A phenylalanine on a surface loop, two places from a histidine and near a cluster of glutamates, marks this site on a putative PemK protein from Actinomycetes. The binder is an antibody Fv. All structures and binding effects here are computed estimates that only experiments could confirm.

Target, possibly one domain of the protein: MIRGAVYRVDLGEARRGHEQRSRRYGLVLSPTDMAWSVATIVPTSTRAQPAVFRPEIELGGVPTRFLVDQLRSIDVRFLHGEPAYFLHREEFEEVEVAVSRYLGL

Starting binder: VH: EVKLVESGGGLVQPGGSLKLSCAASGITISGYRMSWVRQTPEKRLEWVAYIRGSGDKKYYPDTVKGRFTISRDNAKNSLYLQMSSLRSEDTAMYYCARDPQTPDGGQGMDVWGAGTTVTVSS VL: DIQMTQSPSSLSASLGGKVTITCKASQDIYKAVAWYQHKPGKGPRLLIQYISRLAPDIPSRFTGSGSGRDYSFSISNLEPEDIAIYYCLQYAYGYTFGGGTQLEIK

The predicted pose of the binder on its target:
């Protein structure tokens, strides 16, 4: 998993619809180039309420909030495929600053 | 059919200002992020700016930050680059480009204009 | 921040031949590389994204490969219209272009 890349994430419950799984994206914050079973991500939403800890960045032209308040570690098996998006450095820095502030670092 | 046409280039003295325009036809640029890229006389390509589809966020490399401003008028299907405090190293062919992302990791500017020349010389 | 060192700066090859151009990044760019063709009087043309994915209407004689810091681009069955300058672009960390490669066909 690549730090700074946005992946498709399967966060669905065991009782999801048959062909319907919520397709979300997650920005990977954990270090790259390690044999890890777990990655730390910032999940995204196009519908979540705005907040100062939810920077808004366009993914494929769609305004998308990065939910720093829902930062989590997940099994890498839930990160599907190759990266969907790469953020510009300044966009990634917006999320990094929000994470630092949210965690009091 | 899809066409981006830059204009507004010319000769300008160091410290001067110039505003470039890019008119789109055959596509609507609303909803697409857009970029300016320049080619130097040494044939190097340098990214200069990009702007979100809505126009509310803009990004620049350190080489032009504070001197250049990208803007757009989606109703006129147009993109602009306001350049100020121009230096000799800003001499280049300036291109506007559509700069989409696709959800398969594809990025990069897919539609480009033919460019407009800016020469900064005393 | 990211440097892209493109090699060679120029090359010459025969019609119907094959050429390979390389780009080396100053750090890992994780396959986030695109390749462009640029002819005088026109804007650059996107050929390849994400290491090996052809842009629309680009023939399969254009190919890309690589990993880590090291990336390659090849043109097979060279045609006269392939005379151009070719550029790599990394997009993992903002945008950085390689220095370009002038292709001549003899």
């Amino acid at each position: 998993m690549i730090r700074g890349a946005v992946y498709r994430v399967d966060l669905g419950e065991a009782r999801r619809g048959h062909e319907q799984r919520s397709r979300r994206y997650g920005l990977v914050l954990s270090p790259t180039d390690m044999a890890w079973s777990v990655a730390t991500i910032v999940p995204t939403s196009t519908r979540a309420q705005p907040a100062v800890f939810r920077p808004e960045i366009e993914l494929g032209g769609v305004p998308t909030r990065f939910l720093v308040d829902q930062l989590r570690s997940i099994d890498v098996r839930f990160l599907h495929g190759e990266p969907a998006y790469f953020l510009h450095r300044e966009e990634f820095e917006e999320v990094e600053v929000a994470v630092s502030r949210y965690l009091g670092l | 059919e899809v066409k981006l046409v830059e204009s507004g280039g010319g000769l300008v003295q160091p410290g001067g200002s110039l505003k470039l325009s890019c008119a789109a036809s055959g596509i609507t640029i609303s909803g697409y992020r857009m970029s300016w890229v320049r080619q130097t006389p040494e044939k190097r390509l340098e990214w200069v700016a990009y702007i979100r589809g809505s126009g509310d966020k803009k990004y620049y490399p350190d080489t032009v930050k504070g001197r250049f401003t990208i803007s757009r008028d989606n109703a006129k299907n147009s993109l602009y680059l306001q350049m100020s405090s121009l230096r000799s190293e800003d001499t280049a062919m300036y291109y506007c480009a559509r700069d989409p992302q696709t959800p398969d990791g594809g990025q990069g500017m897919d539609v480009w204009g033919a460019g407009t020349t800016v020469t900064v010389s005393s | 921040d990211i440097q892209m060192t493109q090699s060679p700066s120029s090359l010459s090859a025969s019609l119907g031949g094959k050429v390979t151009i390389t780009c080396k990044a100053s750090q890992d760019i994780y396959k986030a590389v695109a390749w462009y063709q640029h002819k005088p009087g026109k804007g650059p043309r996107l050929l390849i994204q994400y290491i090996s994915r052809l842009a629309p209407d680009i023939p399969s004689r254009f190919t890309g490969s690589g990993s880590g810091r090291d990336y390659s681009f090849s043109i097979s069955n060279l045609e006269p219209e392939d005379i151009a300058i070719y550029y790599c672009l990394q997009y993992a960390y903002g945008y950085t272009f390689g220095g370009g490669t002038q292709l001549e066909i003899k």

Binder residues are marked HC (heavy chain) or LC (light chain), and unmarked residues are the target's. Numbering is sequential along each chain. Each round modifies the reference, the best design so far, and is compared with it.

HC Gln107, in CDR-H3, only grazes Phe86. What does HC Q107L do?

Prediction: The variant is far less likely to bind, by the model. No reliable pose emerges, so contacts cannot explain why a seemingly natural partner for phenylalanine fares poorly.

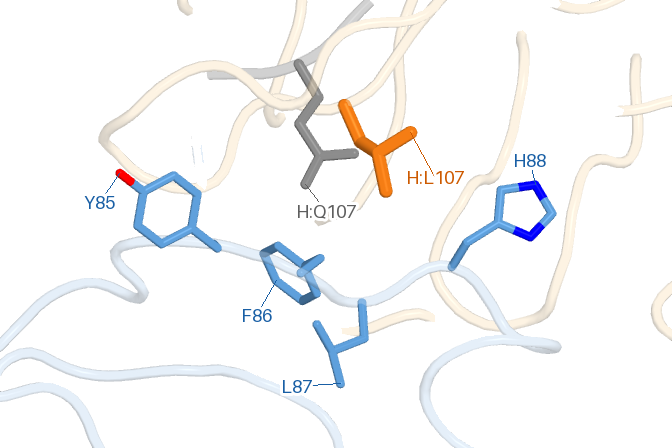
HC Q107L near target residues 85 to 88, with the old side chain gray, the new one orange and the target blue. These views use one predicted model apiece and draw its polar contacts as dashes; only those that persist from model to model count as bonds in the text.

HC Ser54 skims Glu58, while HC Pro103 rests on Tyr85 and hydrogen-bonds to Arg8 through its backbone. LC Tyr50 bonds to Glu82 and touches Phe86, and LC Tyr95 lies against His88. What follows from HC S54R/P103S with LC Y50L/Y95Q?

Prediction: Binding becomes much less likely, and the model finds no dependable arrangement. Losing three rings at the interface may be costly, but no single substitution can be blamed.

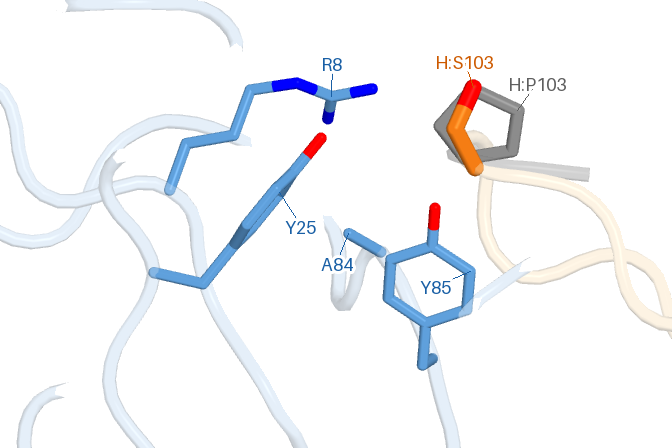
HC P103S with Arg8, Tyr25, Ala84 and Tyr85.

HC Arg52, in CDR-H2, forms salt bridges with Glu56 and Glu58. How does HC R52N fare?

Prediction: The model finds it far more likely to bind, and it becomes the reference. HC Asn52 still touches Glu58, and HC Ser54 gains backbone and side-chain hydrogen bonds to it, although HC Asp56 now brings a like charge close. The shorter side chain may let the loop settle around Glu58, outweighing the lost salt bridges.

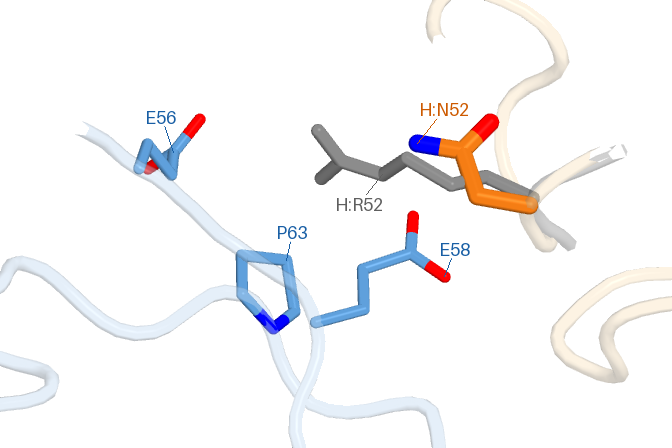
HC R52N with Glu56, Glu58 and Pro63.

HC Asp104, in CDR-H3, brushes Pro83 and Ala84. What is the effect of HC D104F?

Prediction: By the model, binding is much less likely. The ring reaches Arg8, His80 and Ala84, and a backbone bond to Ala84 forms, but HC Pro103 loses its bond to Arg8. The added bulk probably displaces the loop.

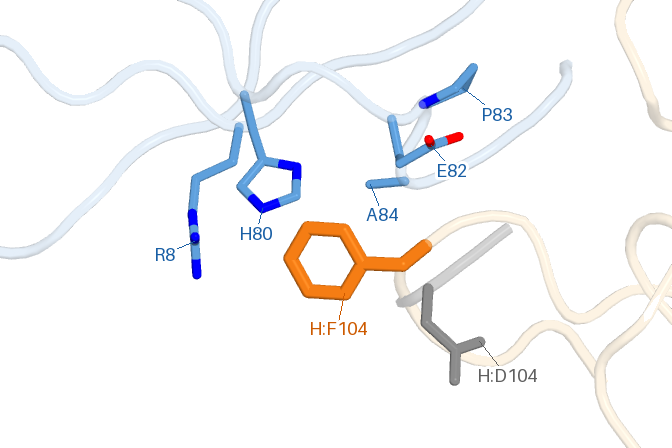
HC D104F with Arg8, His80, Glu82, Pro83 and Ala84.

HC Tyr50, in CDR-H2, hydrogen-bonds to Glu91. What happens with HC Y50H?

Prediction: The modelled likelihood of binding hardly moves, and the reference stays. The histidine makes no lasting contact, suggesting that this hydrogen bond contributes little.

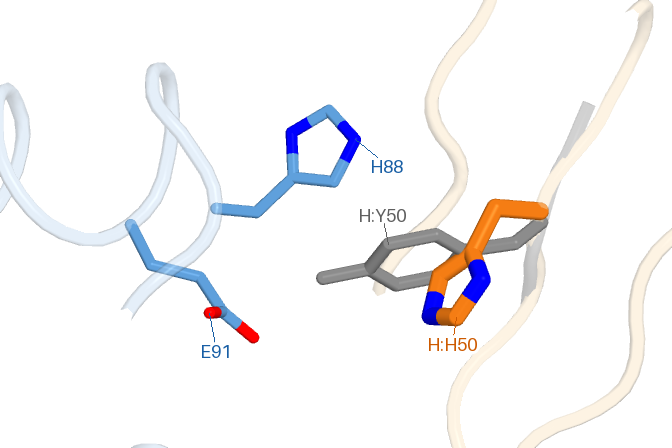
HC Y50H with His88 and Glu91.

HC Gly53 bonds through its backbone to Glu58, and HC Gly105 to the backbone of Pro83 and Ala84. HC Lys57 engages Glu94 and the Glu56 backbone, and LC Tyr50 meets Glu82 and Phe86. Where does HC G53K/K57F/G105S with LC Y50S lead?

Prediction: This combination is far less likely to bind, with no trustworthy pose in the model. It removes a salt-bridging lysine, an aromatic ring and two flexible glycines, any of which could matter.

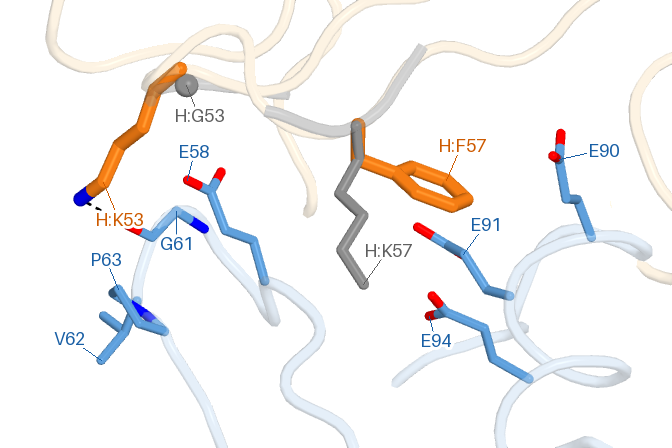
HC K57F/G53K with nearby target residues, including Glu58, Glu90, Glu91 and Glu94.

LC Tyr91, in CDR-L3, sits against Phe86. How does LC Y91I compare?

Prediction: The computed chance of binding falls steeply. Isoleucine scarcely reaches Phe86. It is hydrophobic, but apparently lacks the length and flat face that suit this ring.

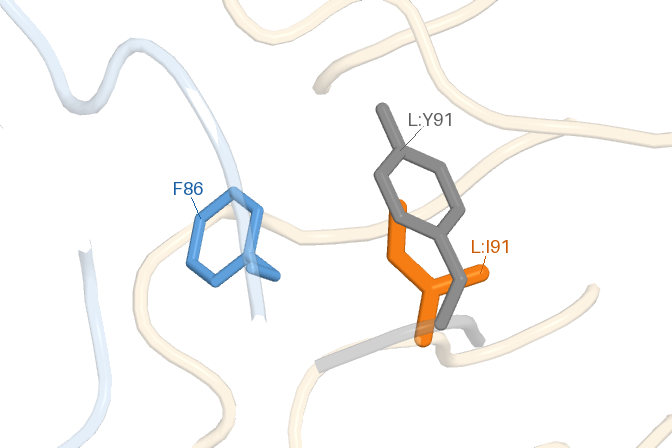
LC Y91I with Phe86.

HC Pro103, in CDR-H3, contacts Tyr85 and bonds to Arg8. What comes of HC P103L?

Prediction: The model rates it much less likely to bind. Leucine touches Arg8, Tyr25 and Tyr85, and HC Asp104 gains bonds to Arg8 and Ala84, but the backbone bond from position 103 disappears. Proline's rigidity may matter more than the extra contacts.

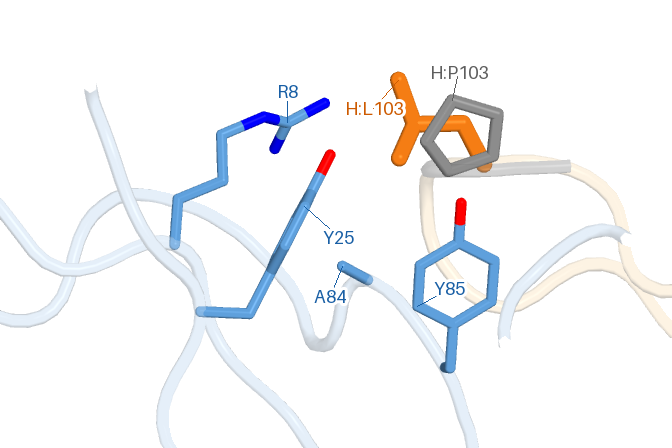
HC P103L with Arg8, Tyr25, Ala84 and Tyr85.

HC Gly105, in CDR-H3, pairs its backbone with that of Pro83 and Ala84. What does HC G105E change?

Prediction: Binding is far less likely, by the model. The glutamate holds no steady contact. HC Gln101 loses its bond to Phe86 and HC Pro103 its bond to Arg8, although HC Asp104 gains a salt bridge there. This close backbone approach probably leaves little room for a side chain.

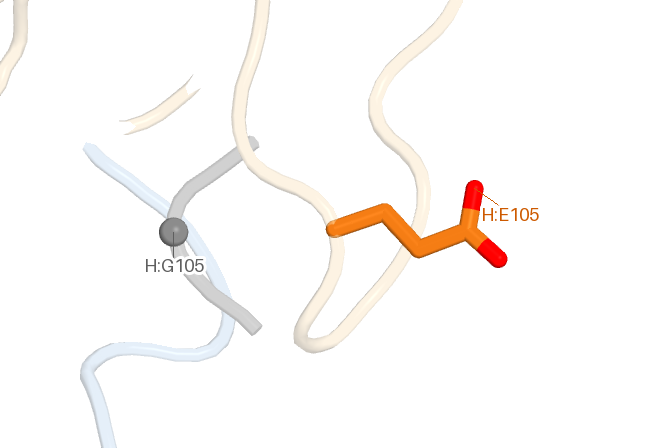
HC G105E, with the old binder laid onto the new pose and no target residue close enough to draw.

LC Ala92, in CDR-L3, lightly touches Phe86 and Leu87. What results from LC A92Y?

Prediction: The variant is more likely to bind, by the model, and is carried forward with HC R52N. The tyrosine lies against Ile2 and Phe86 and hydrogen-bonds to the Arg3 backbone. Neighbouring LC Tyr93 gains contact with Arg89 and a bond to Glu93. A ring with a polar tip seems to fill space that alanine leaves empty.

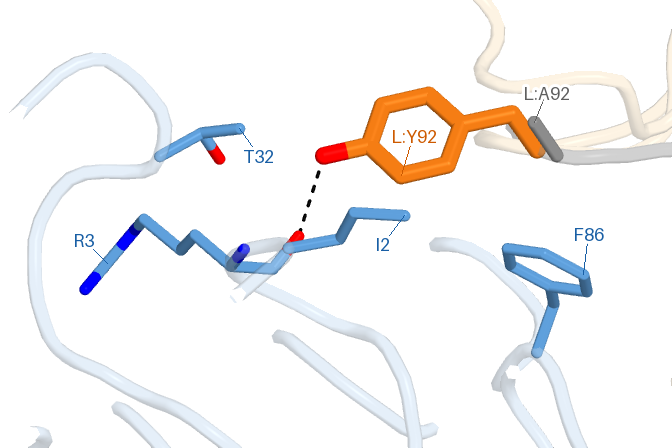
LC A92Y with Ile2, Arg3, Thr32 and Phe86.

HC Tyr59 rests on Glu90 and Glu91, and HC Gly105 bonds to Pro83 and Ala84. LC Ala32 touches Phe86, and LC Gly94 skims His88 and Arg89. How does HC Y59F/G105W with LC A32G/G94S perform?

Prediction: Its modelled likelihood of binding is far lower. HC Phe59 and LC Ser94 keep the old contacts, but HC Trp105 finds no stable partner, LC Gly32 only grazes Phe86, and LC Tyr93 loses its bond to Glu93. Replacing the HC glycine is a plausible cause, though this round does not isolate it.

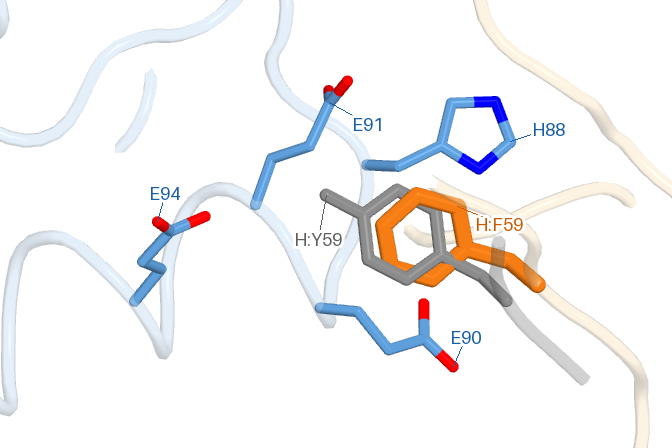
HC Y59F with His88, Glu90, Glu91 and Glu94.

HC Ser54 bonds to Glu58, HC Lys57 to Glu56 and Glu94, and HC Tyr59 meets Glu90 and Glu91. HC Gln101 touches Tyr85 and bonds to the backbone of Gly60 and Phe86. What about HC S54P/K57R/Y59D/Q101Y?

Prediction: Together they make binding much less likely in the model. HC Arg57 keeps the lysine's bonds, HC Asp59 pairs with Arg89, and HC Tyr101 bonds to His88 and Glu91 instead of its former partners. HC positions 52 to 54 all lose hold of Glu58. Giving up that grip and the glutamine's bonds may outweigh the gains.

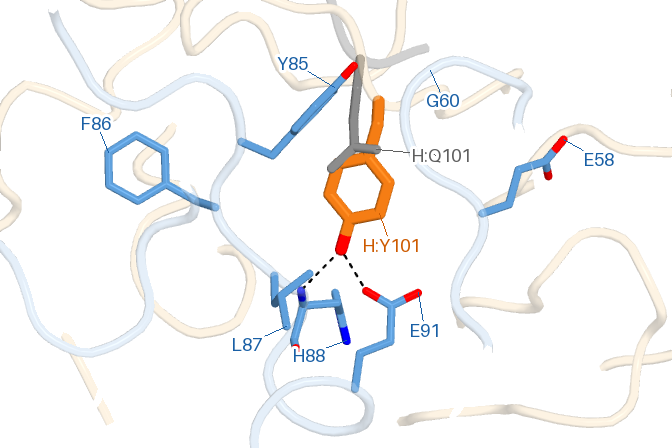
HC Q101Y with Glu58, Gly60, residues 85 to 88 and Glu91.

In the present reference, HC Gln107 hydrogen-bonds to the Phe86 backbone. What does HC Q107L do in this setting?

Prediction: It is less likely to bind, by the model, and is set aside. HC Asp104 gains a backbone bond to Ala84, but the leucine only brushes Phe86. It seems to surrender a hydrogen bond without gaining close packing.

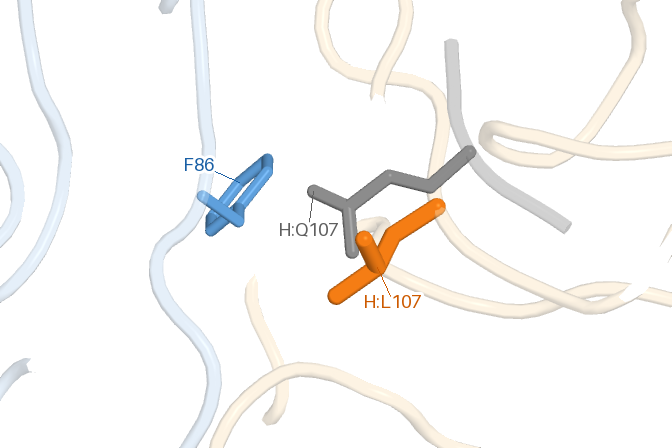
HC Q107L with Phe86.

LC Tyr91 still lies against Phe86. What is the effect of LC Y91V?

Prediction: The model makes binding far less likely. Valine, like isoleucine, hardly reaches Phe86, and a new salt bridge from HC Asp104 to Arg8 does not compensate. Both results point to a need for the aromatic ring.

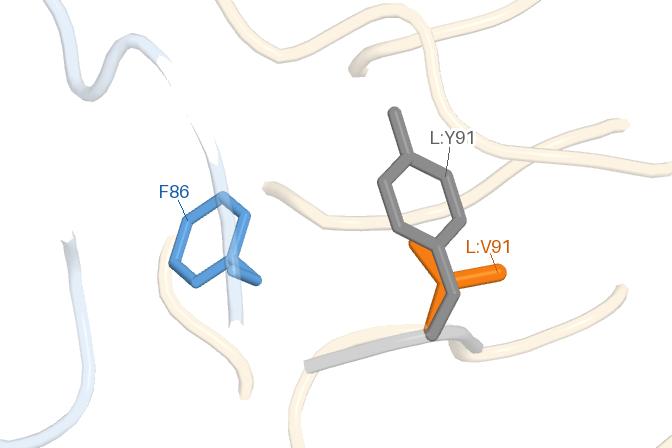
LC Y91V with Phe86.

HC Asp104 has only glancing contact with Pro83 and Ala84. How does HC D104N fare?

Prediction: Binding is about as likely as before, by the model, so the reference stands. Asparagine makes the same light contacts. Given the phenylalanine result, size appears to matter more here than charge.

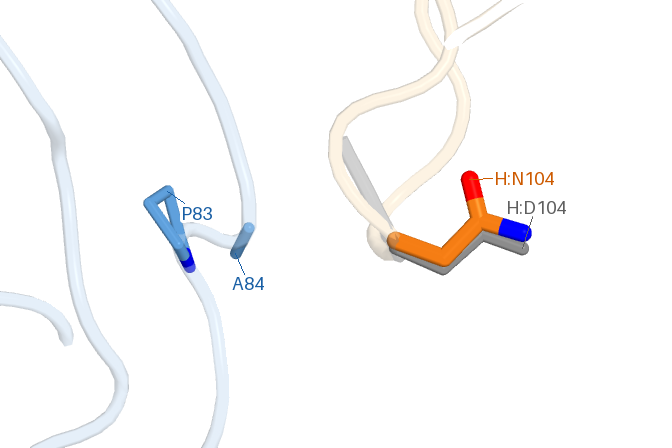
HC D104N with Pro83 and Ala84.

HC Gly31, in CDR-H1, grazes Gly61, and HC Pro100 has no steady target contact. HC Gly53 bonds to Glu58, and HC Gln107 to the Phe86 backbone. What follows from HC G31N/G53S/P100I/Q107L?

Prediction: The model considers this variant more likely to bind, and it becomes the reference. HC Ser53 holds Glu58 by both backbone and hydroxyl, while HC Ser54 lets go and HC Asp56 no longer crowds that charge. HC Leu107 now sits firmly against Phe86. HC Arg33 gains a salt bridge with Glu91, HC Gln101 reaches Leu59, and HC Asp104 bonds to Ala84. HC Asn31 and HC Ile100 make no lasting contact. Since Q107L alone is unfavorable, its companions may reshape the loops to suit it or simply offset its cost.

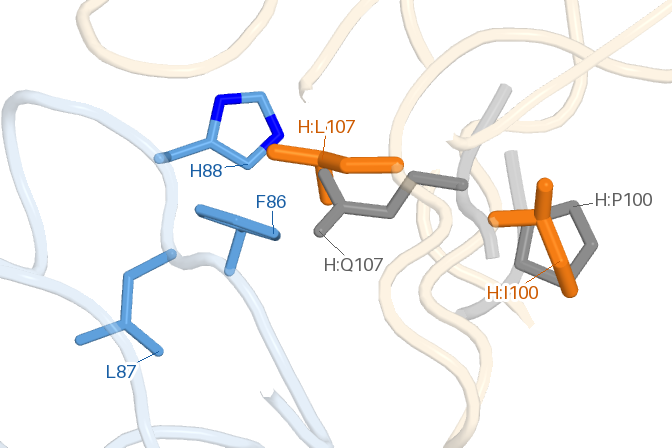
HC Q107L/P100I with Phe86, Leu87 and His88.

HC Tyr50 now touches His88 and bonds to Glu91. What happens with HC Y50V?

Prediction: The computed likelihood of binding is essentially unchanged, and the reference is kept. Valine retains contact with His88, while HC Arg33 gains contact with His88 and a bond to the Glu58 backbone. As with histidine, the tyrosine's hydroxyl appears dispensable.

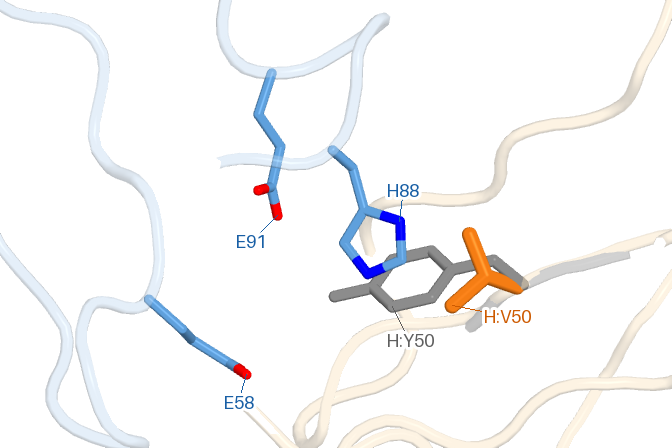
HC Y50V with Glu58, His88 and Glu91.

The best design overall carries HC G31N/R52N/G53S/P100I/Q107L and LC A92Y. By the model it is far more likely to bind than the starting design, and its interface is predicted with confidence.

Final binder: VH: EVKLVESGGGLVQPGGSLKLSCAASGITISNYRMSWVRQTPEKRLEWVAYINSSGDKKYYPDTVKGRFTISRDNAKNSLYLQMSSLRSEDTAMYYCARDIQTPDGGLGMDVWGAGTTVTVSS VL: DIQMTQSPSSLSASLGGKVTITCKASQDIYKAVAWYQHKPGKGPRLLIQYISRLAPDIPSRFTGSGSGRDYSFSISNLEPEDIAIYYCLQYYYGYTFGGGTQLEIK

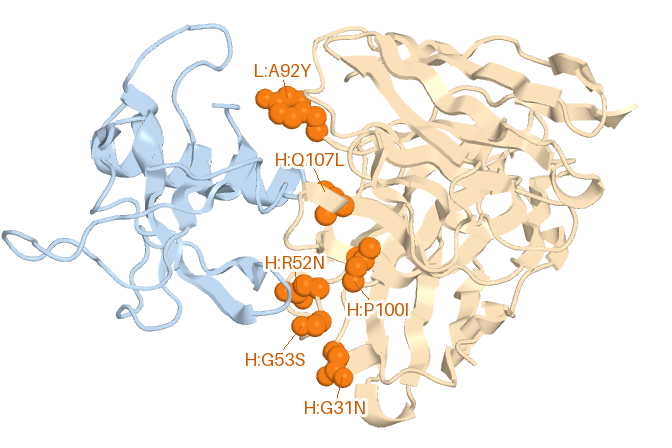
The whole final complex, with the target pale blue, the binder pale orange and side chains that differ from the start as orange spheres.

For this target, the predictions favor enclosing Phe86 with aromatic rings, above all LC Tyr91 and LC Tyr92, joined by LC Tyr50 and LC Ala32. They favor a CDR-H3 that bonds closely to Arg8 and the loop from Ala84 to Phe86, using HC Gln101, a rigid HC Pro103, a small polar residue at HC 104 and glycine at HC 105. At Glu58, short neutral hydrogen-bonding residues at HC 52 and 53 are preferred, even though the acidic surface might suggest arginine. Salt bridges persist from HC Arg33 to Glu91 and HC Lys57 to Glu94, and HC 50 tolerates varied side chains.

The predictions argue against branched aliphatic residues at LC 91, added bulk at HC 103 to 105, and leucine at HC 107 without accompanying substitutions. Extra contacts tend not to help when they come at the expense of existing backbone hydrogen bonds.